Client: My target is a cupin domain protein from Actinomycetes, annotated as an (S)-ureidoglycine aminohydrolase, and my binder is a nanobody.

Target: MTISDVQVLAKGEGVAVIPPPTDYAEVSPGWREVEHRARLEVPGALAAAWEGVPGSVRIPRWPYHEVCVLLRGRVAIEDAEGGRREFGAGESFLVPAGFDGWWHTLEATEKIFVAIPGGAA

Starting nanobody: EVQLVESGGGLVQAGGSLRLSCAASGFTFLLRTMYWYRQAPGKQRVVVASIDSGGETDYSNSVKGRFTISRDNAKNTVYLQMNSLKPEDTAVYYCAREKSKLHPFEYHWGQGTQVTVSS

The two are predicted to dock like this:
């Protein structure tokens, strides 16, 4: 392996994935996002740049441990009981696998995220 | 029901070419990023190429410049053109799709098609 195997995590790099909104349990009208995933040879994690516009998605069981590093914008994580926490640019957090709640994009946002399988085995 | 059916594998001499096809059904094909993976004997299944809903492509370094992924949304078909084949390209090739955003480490797989490159 050489320096050419090092991958940039940024908008317009890697494998672009637009999750169809029908994959979510609930999604606000006008929800838009794009994942720019690093090409990992073997499935089992995601590392990606992400951008999204204001809107919300319901995730009744977060499918992985998700580490988020916000580069720009503002988001909120809300639990099933209405408990809520906001995060802005420069902040980092982890949503644990199995978390029942909402992701809210509060303004145009860019993040880096890493998805780590949870509870497998 | 999601179905992916590969075809076009076979035996070819090193330096030769093959074109693989994957016929897809049971989902809205034009919305999904499609992948080719391969599994060499005794090895894990590894990504070869991807093509997103907008036609943007990505390749593993081992095949870049030799393989071309493409899609025909009217026929619900994804292709892999394999040129300048090497013995190390010998593998079962799988067409694949991620199951969903909520199950991103689970894939729908085709049955696979064998590619054998003799020296």
């Amino acid at each position: 392996m050489t320096i050419s195997d090092v991958q940039v995590l940024a908008k317009g790099e890697g494998v672009a994935v637009i999750p169809p909104p029908t994959d979510y349990a609930e999604v606000s009208p006008g929800w838009r996002e794009v994942e720019h995933r690093a090409r990992l040879e073997v499935p089992g994690a995601l590392a990606a740049a992400w951008e999204g516009v204001p809107g919300s998605v319901r995730i009744p069981r977060w499918p992985y441990h998700e580490v988020c590093v916000l580069l720009r914008g503002r988001v909120a994580i809300e639990d099933a009981e209405g408990g809520r926490r906001e995060f802005g640019a420069g902040e980092s957090f982890l949503v644990p696998a199995g978390f029942d709640g909402w992701w809210h994009t509060l303004e145009a946002t860019e993040k880096i995220f890493v998805a780590i399988p949870g509870g497998a085995a | 029901e999601v179905q992916l059916v590969e075809s076009g594998g076979g035996l070819v001499q090193a330096g030769g070419s093959l074109r693989l096809s994957c016929a897809a059904s049971g989902f809205t094909f034009l919305l999904r990023t499609m992948y080719w993976y391969r599994q060499a004997p005794g090895k894990q299944r590894v990504v070869v190429a991807s093509i997103d809903s907008g036609g943007e492509t990505d390749y593993s370094n081992s095949v870049k410049g030799r393989f071309t992924i493409s899609r025909d949304n009217a026929k619900n078909t994804v292709y892999l053109q394999m040129n300048s084949l090497k013995p190390e390209d010998t593998a079962v090739y799988y067409c694949a799709r991620e199951k969903s955003k909520l199950h991103p480490f689970e894939y729908h797989w085709g049955q696979g098609t064998q590619v054998t490159v003799s020296s």

How does it sit?

Consultant: The structures and binding outcomes are all computational predictions, not experimental measurements. Numbering is sequential along each chain, with no antibody scheme. CDR1 and CDR2 lie along the target stretch from V15 to D23, while the framework meets target R39 to P43. CDR3 pairs with the charges of target E35 and R37 and covers a largely nonpolar patch around target Y64.

Client: With that as the reference, what about Y to L at position 35? The tyrosine grazes target V15, V17 and R37.

Consultant: That design ranks far worse and has no reliable bound model. Such light contacts don't explain the drop, though the ring may support neighbouring binder residues.

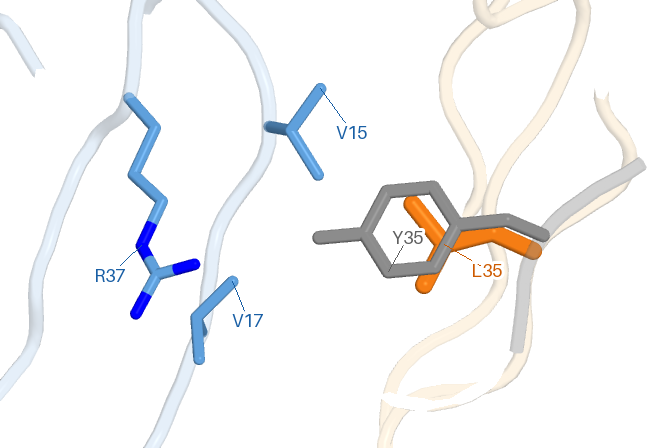
Y to L at position 35, with the old side chain gray, the new one orange and target V15, V17 and R37 blue. Only one of the repeated predictions is pictured each time, with dashes for its possible hydrogen bonds; the text follows the consensus of the predictions, so the two can differ.

Client: And D to K at position 52, where the CDR2 aspartate rests against target A16?

Consultant: Predicted affinity is much lower, and the nanobody can't be placed with confidence. A long, positive side chain probably fits poorly beside this target strand.

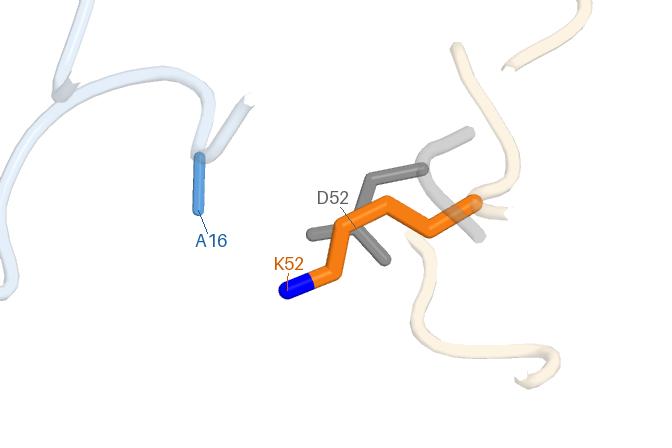
D to K at position 52, beside target A16.

Client: Suppose we combine L to H at position 31, S to T at 50, S to D at 100 and K to H at 101.

Consultant: Binder L31 touches target P20, S50 brushes target V15, and S100 meets target D23. Binder K101 lies against target P19, D23 and Y24, forms a salt bridge with target E35 and hydrogen-bonds to target Y64. The combination is a far poorer predicted binder, with no dependable pose. Losing the lysine's network or putting an acid beside target D23 could be responsible, but neither is isolated.

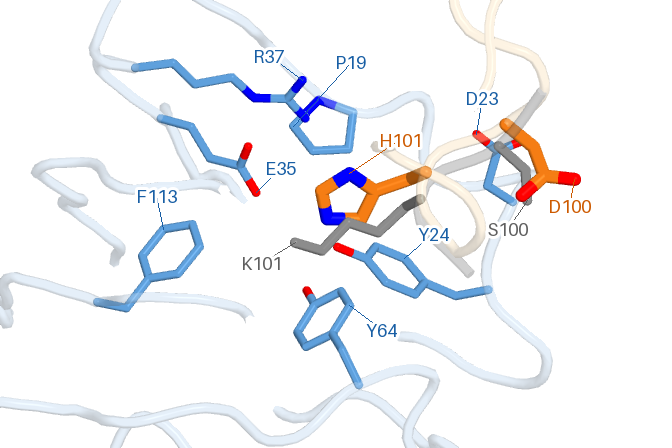
K to H at position 101 and S to D at 100, with target residues including D23, E35 and Y64.

Client: What about P to I at position 104? This CDR3 proline sits against target P63 and Y64.

Consultant: It is predicted to diminish binding sharply, and no convincing complex emerges. Proline restricts the backbone, so it may hold the loop in a shape that isoleucine cannot maintain.

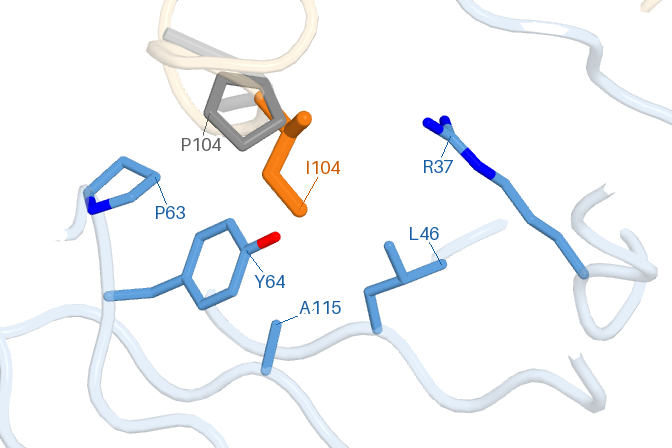
P to I at position 104, near target L46, P63 and Y64.

Client: How about Y to H at position 35, S to T at 50, S to M at 100 and L to N at 102?

Consultant: Binder Y35 and S50 both skim target V15, S100 meets target D23, and L102 nestles among target Y24, I59 and P63. This design ranks far worse, its placement uncertain. Polar asparagine seems ill suited to the leucine's greasy site, although any of the substitutions could contribute.

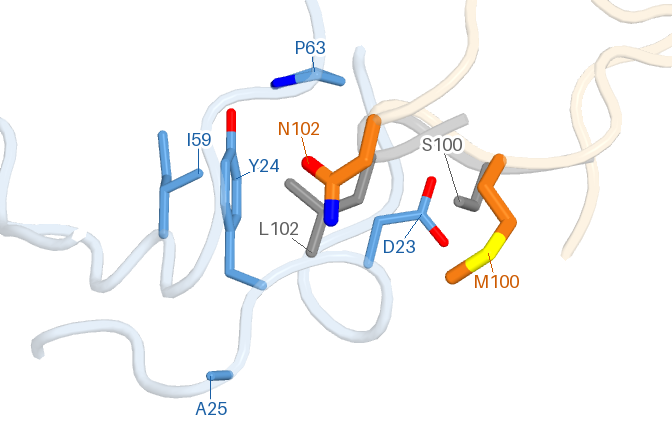
L to N at position 102 and S to M at 100, near target D23, Y24, I59 and P63.

Client: And T to W at position 33? The CDR1 threonine hydrogen-bonds to the backbone of target A16.

Consultant: The nanobody is predicted to bind much worse, with no trustworthy pose to inspect. Tryptophan is probably too bulky so close to the target strand.

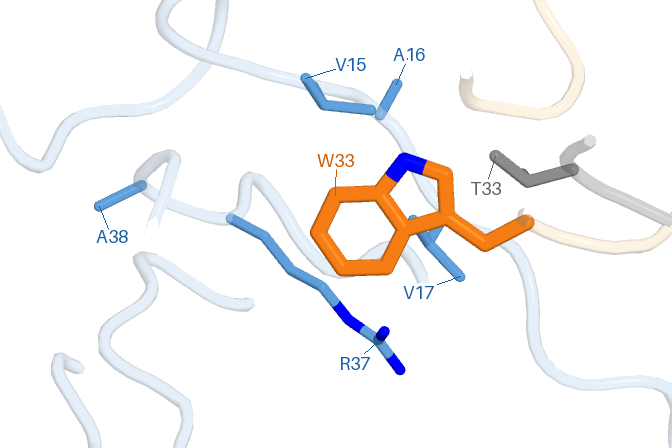
T to W at position 33, near target V15, A16, V17 and R37.

Client: Take L to E at position 31, S to L at 50, E to Y at 98 and K to V at 101.

Consultant: Binder L31 meets target P20 and S50 grazes target V15, while E98 and K101 form salt bridges with target R37 and E35, respectively. Predicted affinity is far lower, and the binding arrangement is unresolved. Removing both CDR3 salt bridges is a plausible cause, though the effects can't be separated.

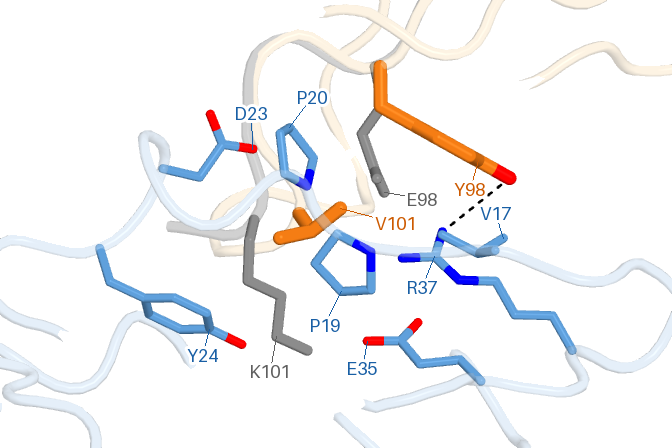
K to V at position 101 and E to Y at 98, with target residues including D23, E35 and R37.

Client: What does D to N at position 52 do, at that contact with target A16?

Consultant: It is predicted to boost binding, and this design becomes the reference. Asparagine keeps the contact and adds a hydrogen bond to the backbone of target A16. Its amide is about the size of the acid but can donate a hydrogen bond, which likely suits an exposed strand.

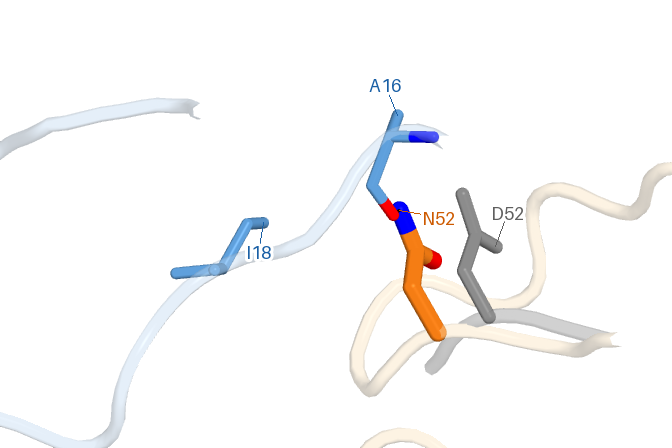
D to N at position 52, beside target A16 and I18.

Client: Then Y to W at position 35, L to I at 102, P to S at 104 and F to S at 105?

Consultant: Binder Y35 lightly touches target V15, V17 and R37. In this reference L102 meets target D23 and I59, P104 meets target P63 and Y64, and F105 is surrounded by target G44, A45, L46, Y64, A115 and P117. The result is a much poorer predicted binder without a credible pose. Small polar serines would presumably leave that nonpolar patch unfilled, but the other substitutions may matter too.

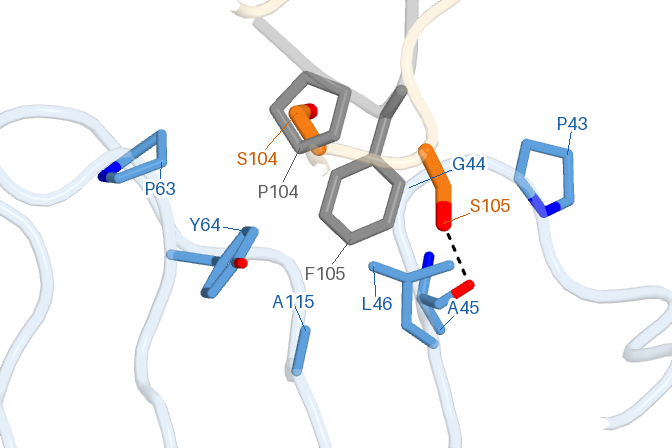
F to S at position 105 and P to S at 104, with target residues including L46, P63, Y64 and A115.

Client: What about L to W at position 31, N to V at 52, S to P at 100 and L to V at 102?

Consultant: Binder L31 contacts target P20, N52 bonds to target A16, S100 touches target D23, and L102 touches target D23 and I59. The design ranks far worse and gives no reliable complex. Valine can't make the asparagine's side-chain hydrogen bond, and proline might distort CDR3, but no single cause is established.

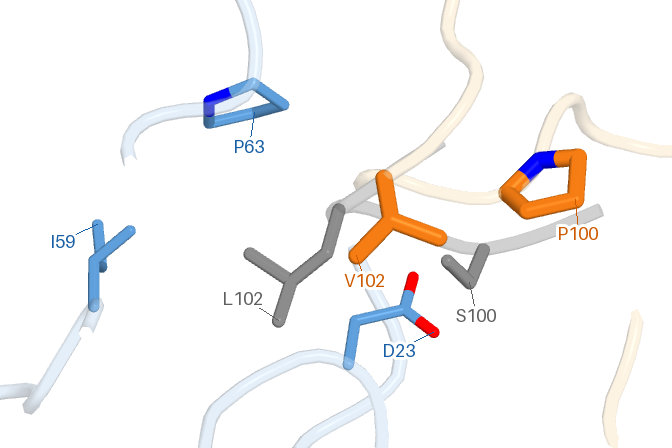
L to V at position 102 and S to P at 100, near target D23, I59 and P63.

Client: And H to N at position 103? That CDR3 histidine has no consistent contact with the target.

Consultant: Predicted affinity is higher, so the reference now carries N52 and N103. The asparagine makes no lasting contact either. Elsewhere, binder Y35 gains contact with target V15 while binder P104 loses target P63. These shifts don't clearly explain the gain, which may come from loop shape.

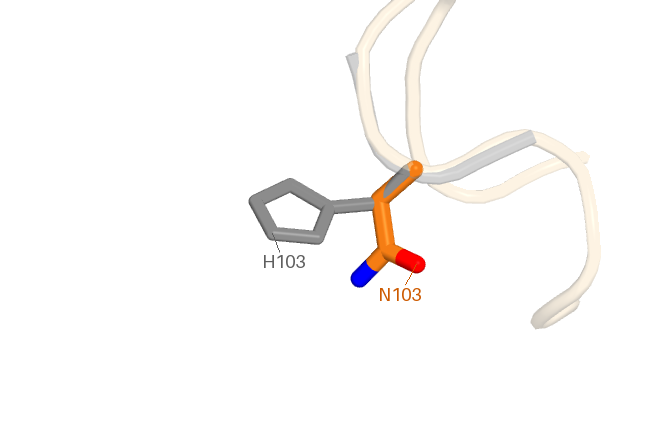
H to N at position 103, with no target residue near enough to draw.

Client: How about N to R at position 52, where the asparagine bonds to the backbone of target A16?

Consultant: That is predicted to bind far worse. Arginine still touches target A16 but lacks the hydrogen bond, and binder Y35, D58 and N61 lose contacts with target V15, G14 and S4, respectively. Together with the lysine result, this suggests that long, positive side chains disturb the fit here.

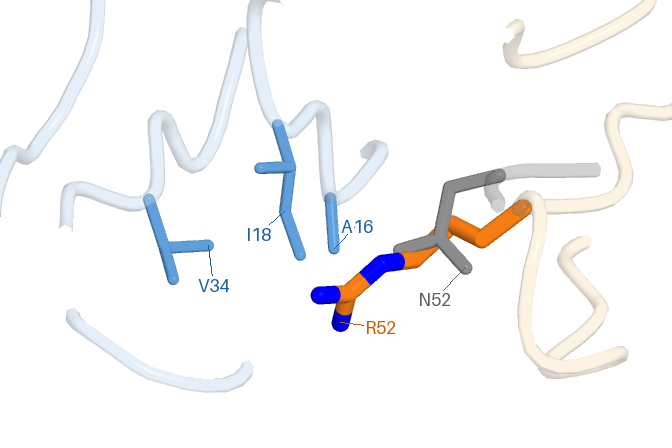
N to R at position 52, near target A16, I18 and V34.

Client: And D to H at position 58? This CDR2 aspartate lies against target G14 and V15 and forms a salt bridge with target R39.

Consultant: It ranks worse. Histidine keeps those neighbours, but the salt bridge becomes a hydrogen bond, and binder Y35 and V47 lose contact with target V15 and R39, respectively. A negative charge appears to be the better partner for that arginine.

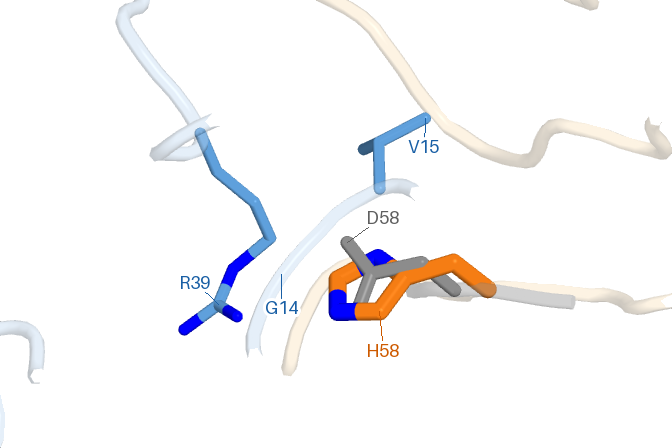
D to H at position 58, beside target G14, V15 and R39.

Client: Consider R to Y at position 32, D to N at 58, E to D at 98 and L to M at 102.

Consultant: Binder R32, D58 and E98 form salt bridges with target D23, R39 and R37, respectively, and L102 contacts target D23, Y24, I59 and P63. Together the substitutions are predicted to diminish binding greatly. Binder D98 keeps its bridge and M102 most of its packing, but Y32 and N58 offer hydrogen bonds in place of bridges. Among other shifts, binder K99 comes near the like-charged target R37, and binder K101 loses its bond to target Y64. Poorer charge pairing overall is a reasonable guess.

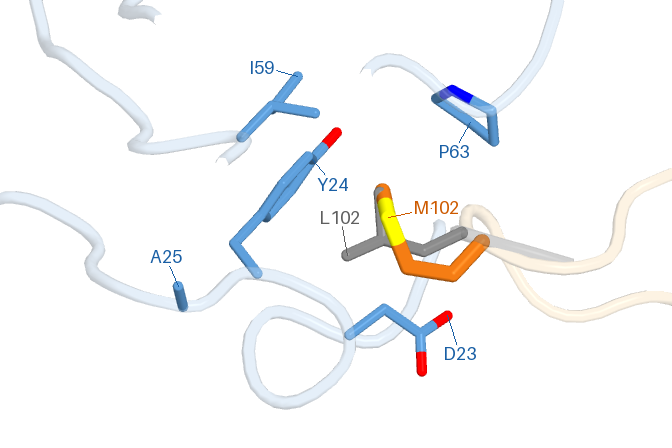
L to M at position 102, near target D23, Y24, I59 and P63.

Client: What about L to V at position 31, T to V at 33, N to D at 52 and E to G at 56?

Consultant: In the reference, binder L31 touches target P20, and T33 only skims target A16, V17 and I18. Binder N52 bonds to target A16, which binder E56 grazes. This design is a better predicted binder and becomes the reference. V31 still meets target P20, V33 settles against target V17, D52 touches target A16 without the hydrogen bond, and G56 has no persistent contact. Framework Y37 gains target P43, and framework V47 pairs backbones with target E41, while binder Y35 and D58 lose target V15 and G14, respectively. Nonpolar packing and closer framework seating may outweigh the losses, but no substitution can take the credit alone.

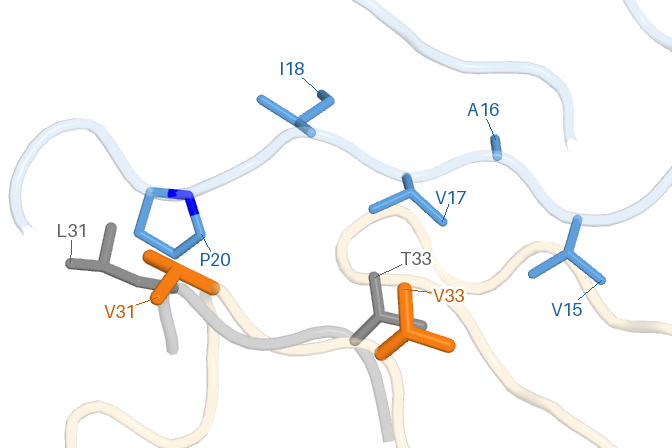
T to V at position 33 and L to V at 31, near target A16, V17, I18 and P20.

Client: And E to Q at position 98, where the glutamate pairs with target R37?

Consultant: Predicted affinity is lower. Glutamine only brushes target R37. Since it is nearly the same size as glutamate, the missing charge is the likely reason.

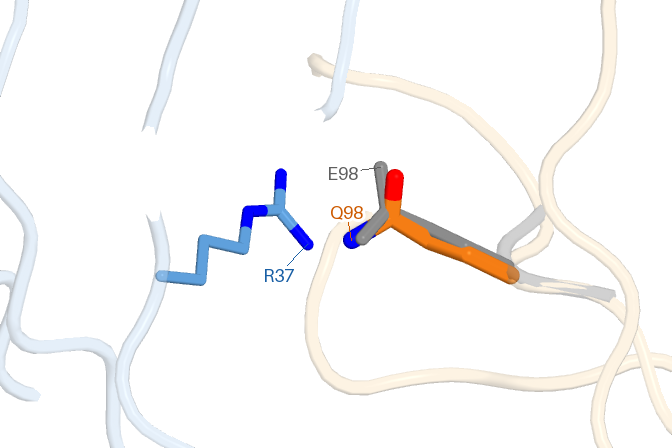
E to Q at position 98, beside target R37.

Client: Which design ranks best overall?

Consultant: The one carrying V31, V33, G56 and N103, with position 52 back at aspartate. It ranks far better than the start, and its interface is modelled with confidence.

Its sequence: EVQLVESGGGLVQAGGSLRLSCAASGFTFLVRVMYWYRQAPGKQRVVVASIDSGGGTDYSNSVKGRFTISRDNAKNTVYLQMNSLKPEDTAVYYCAREKSKLNPFEYHWGQGTQVTVSS

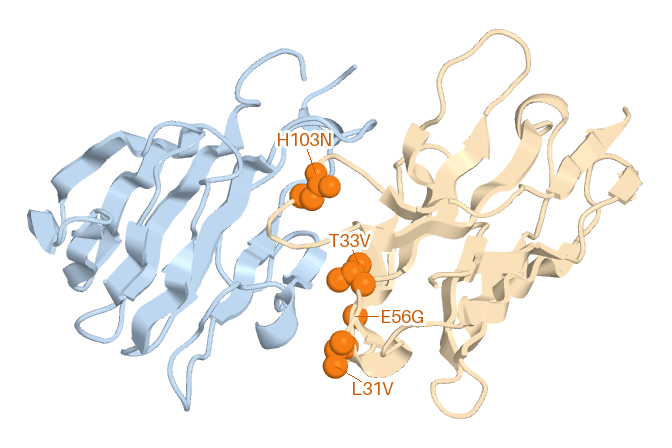
The whole final complex, with the target pale blue, the binder pale orange and side chains that differ from the start as orange spheres.

Client: So what does this target want from a binder?

Consultant: The predictions favor acids at binder positions 58 and 98, facing target R39 and R37, along with proline at 104 and tyrosine at 35. Single substitutions support each of those. They also favor the binder's positive R32 and K101 opposite target D23 and E35, and its hydrophobic L102 and F105 on the surface around target I59 and Y64, though those are changed only in groups.

Beside target A16 and V17, compact side chains fare best: valine or threonine at binder position 33, and asparagine or aspartate at 52, with asparagine ahead in the direct comparison. Asparagine is also preferred to histidine at 103. The predictions argue against a bulky ring at 33, long positive side chains at 52, and trading salt bridges for neutral contacts.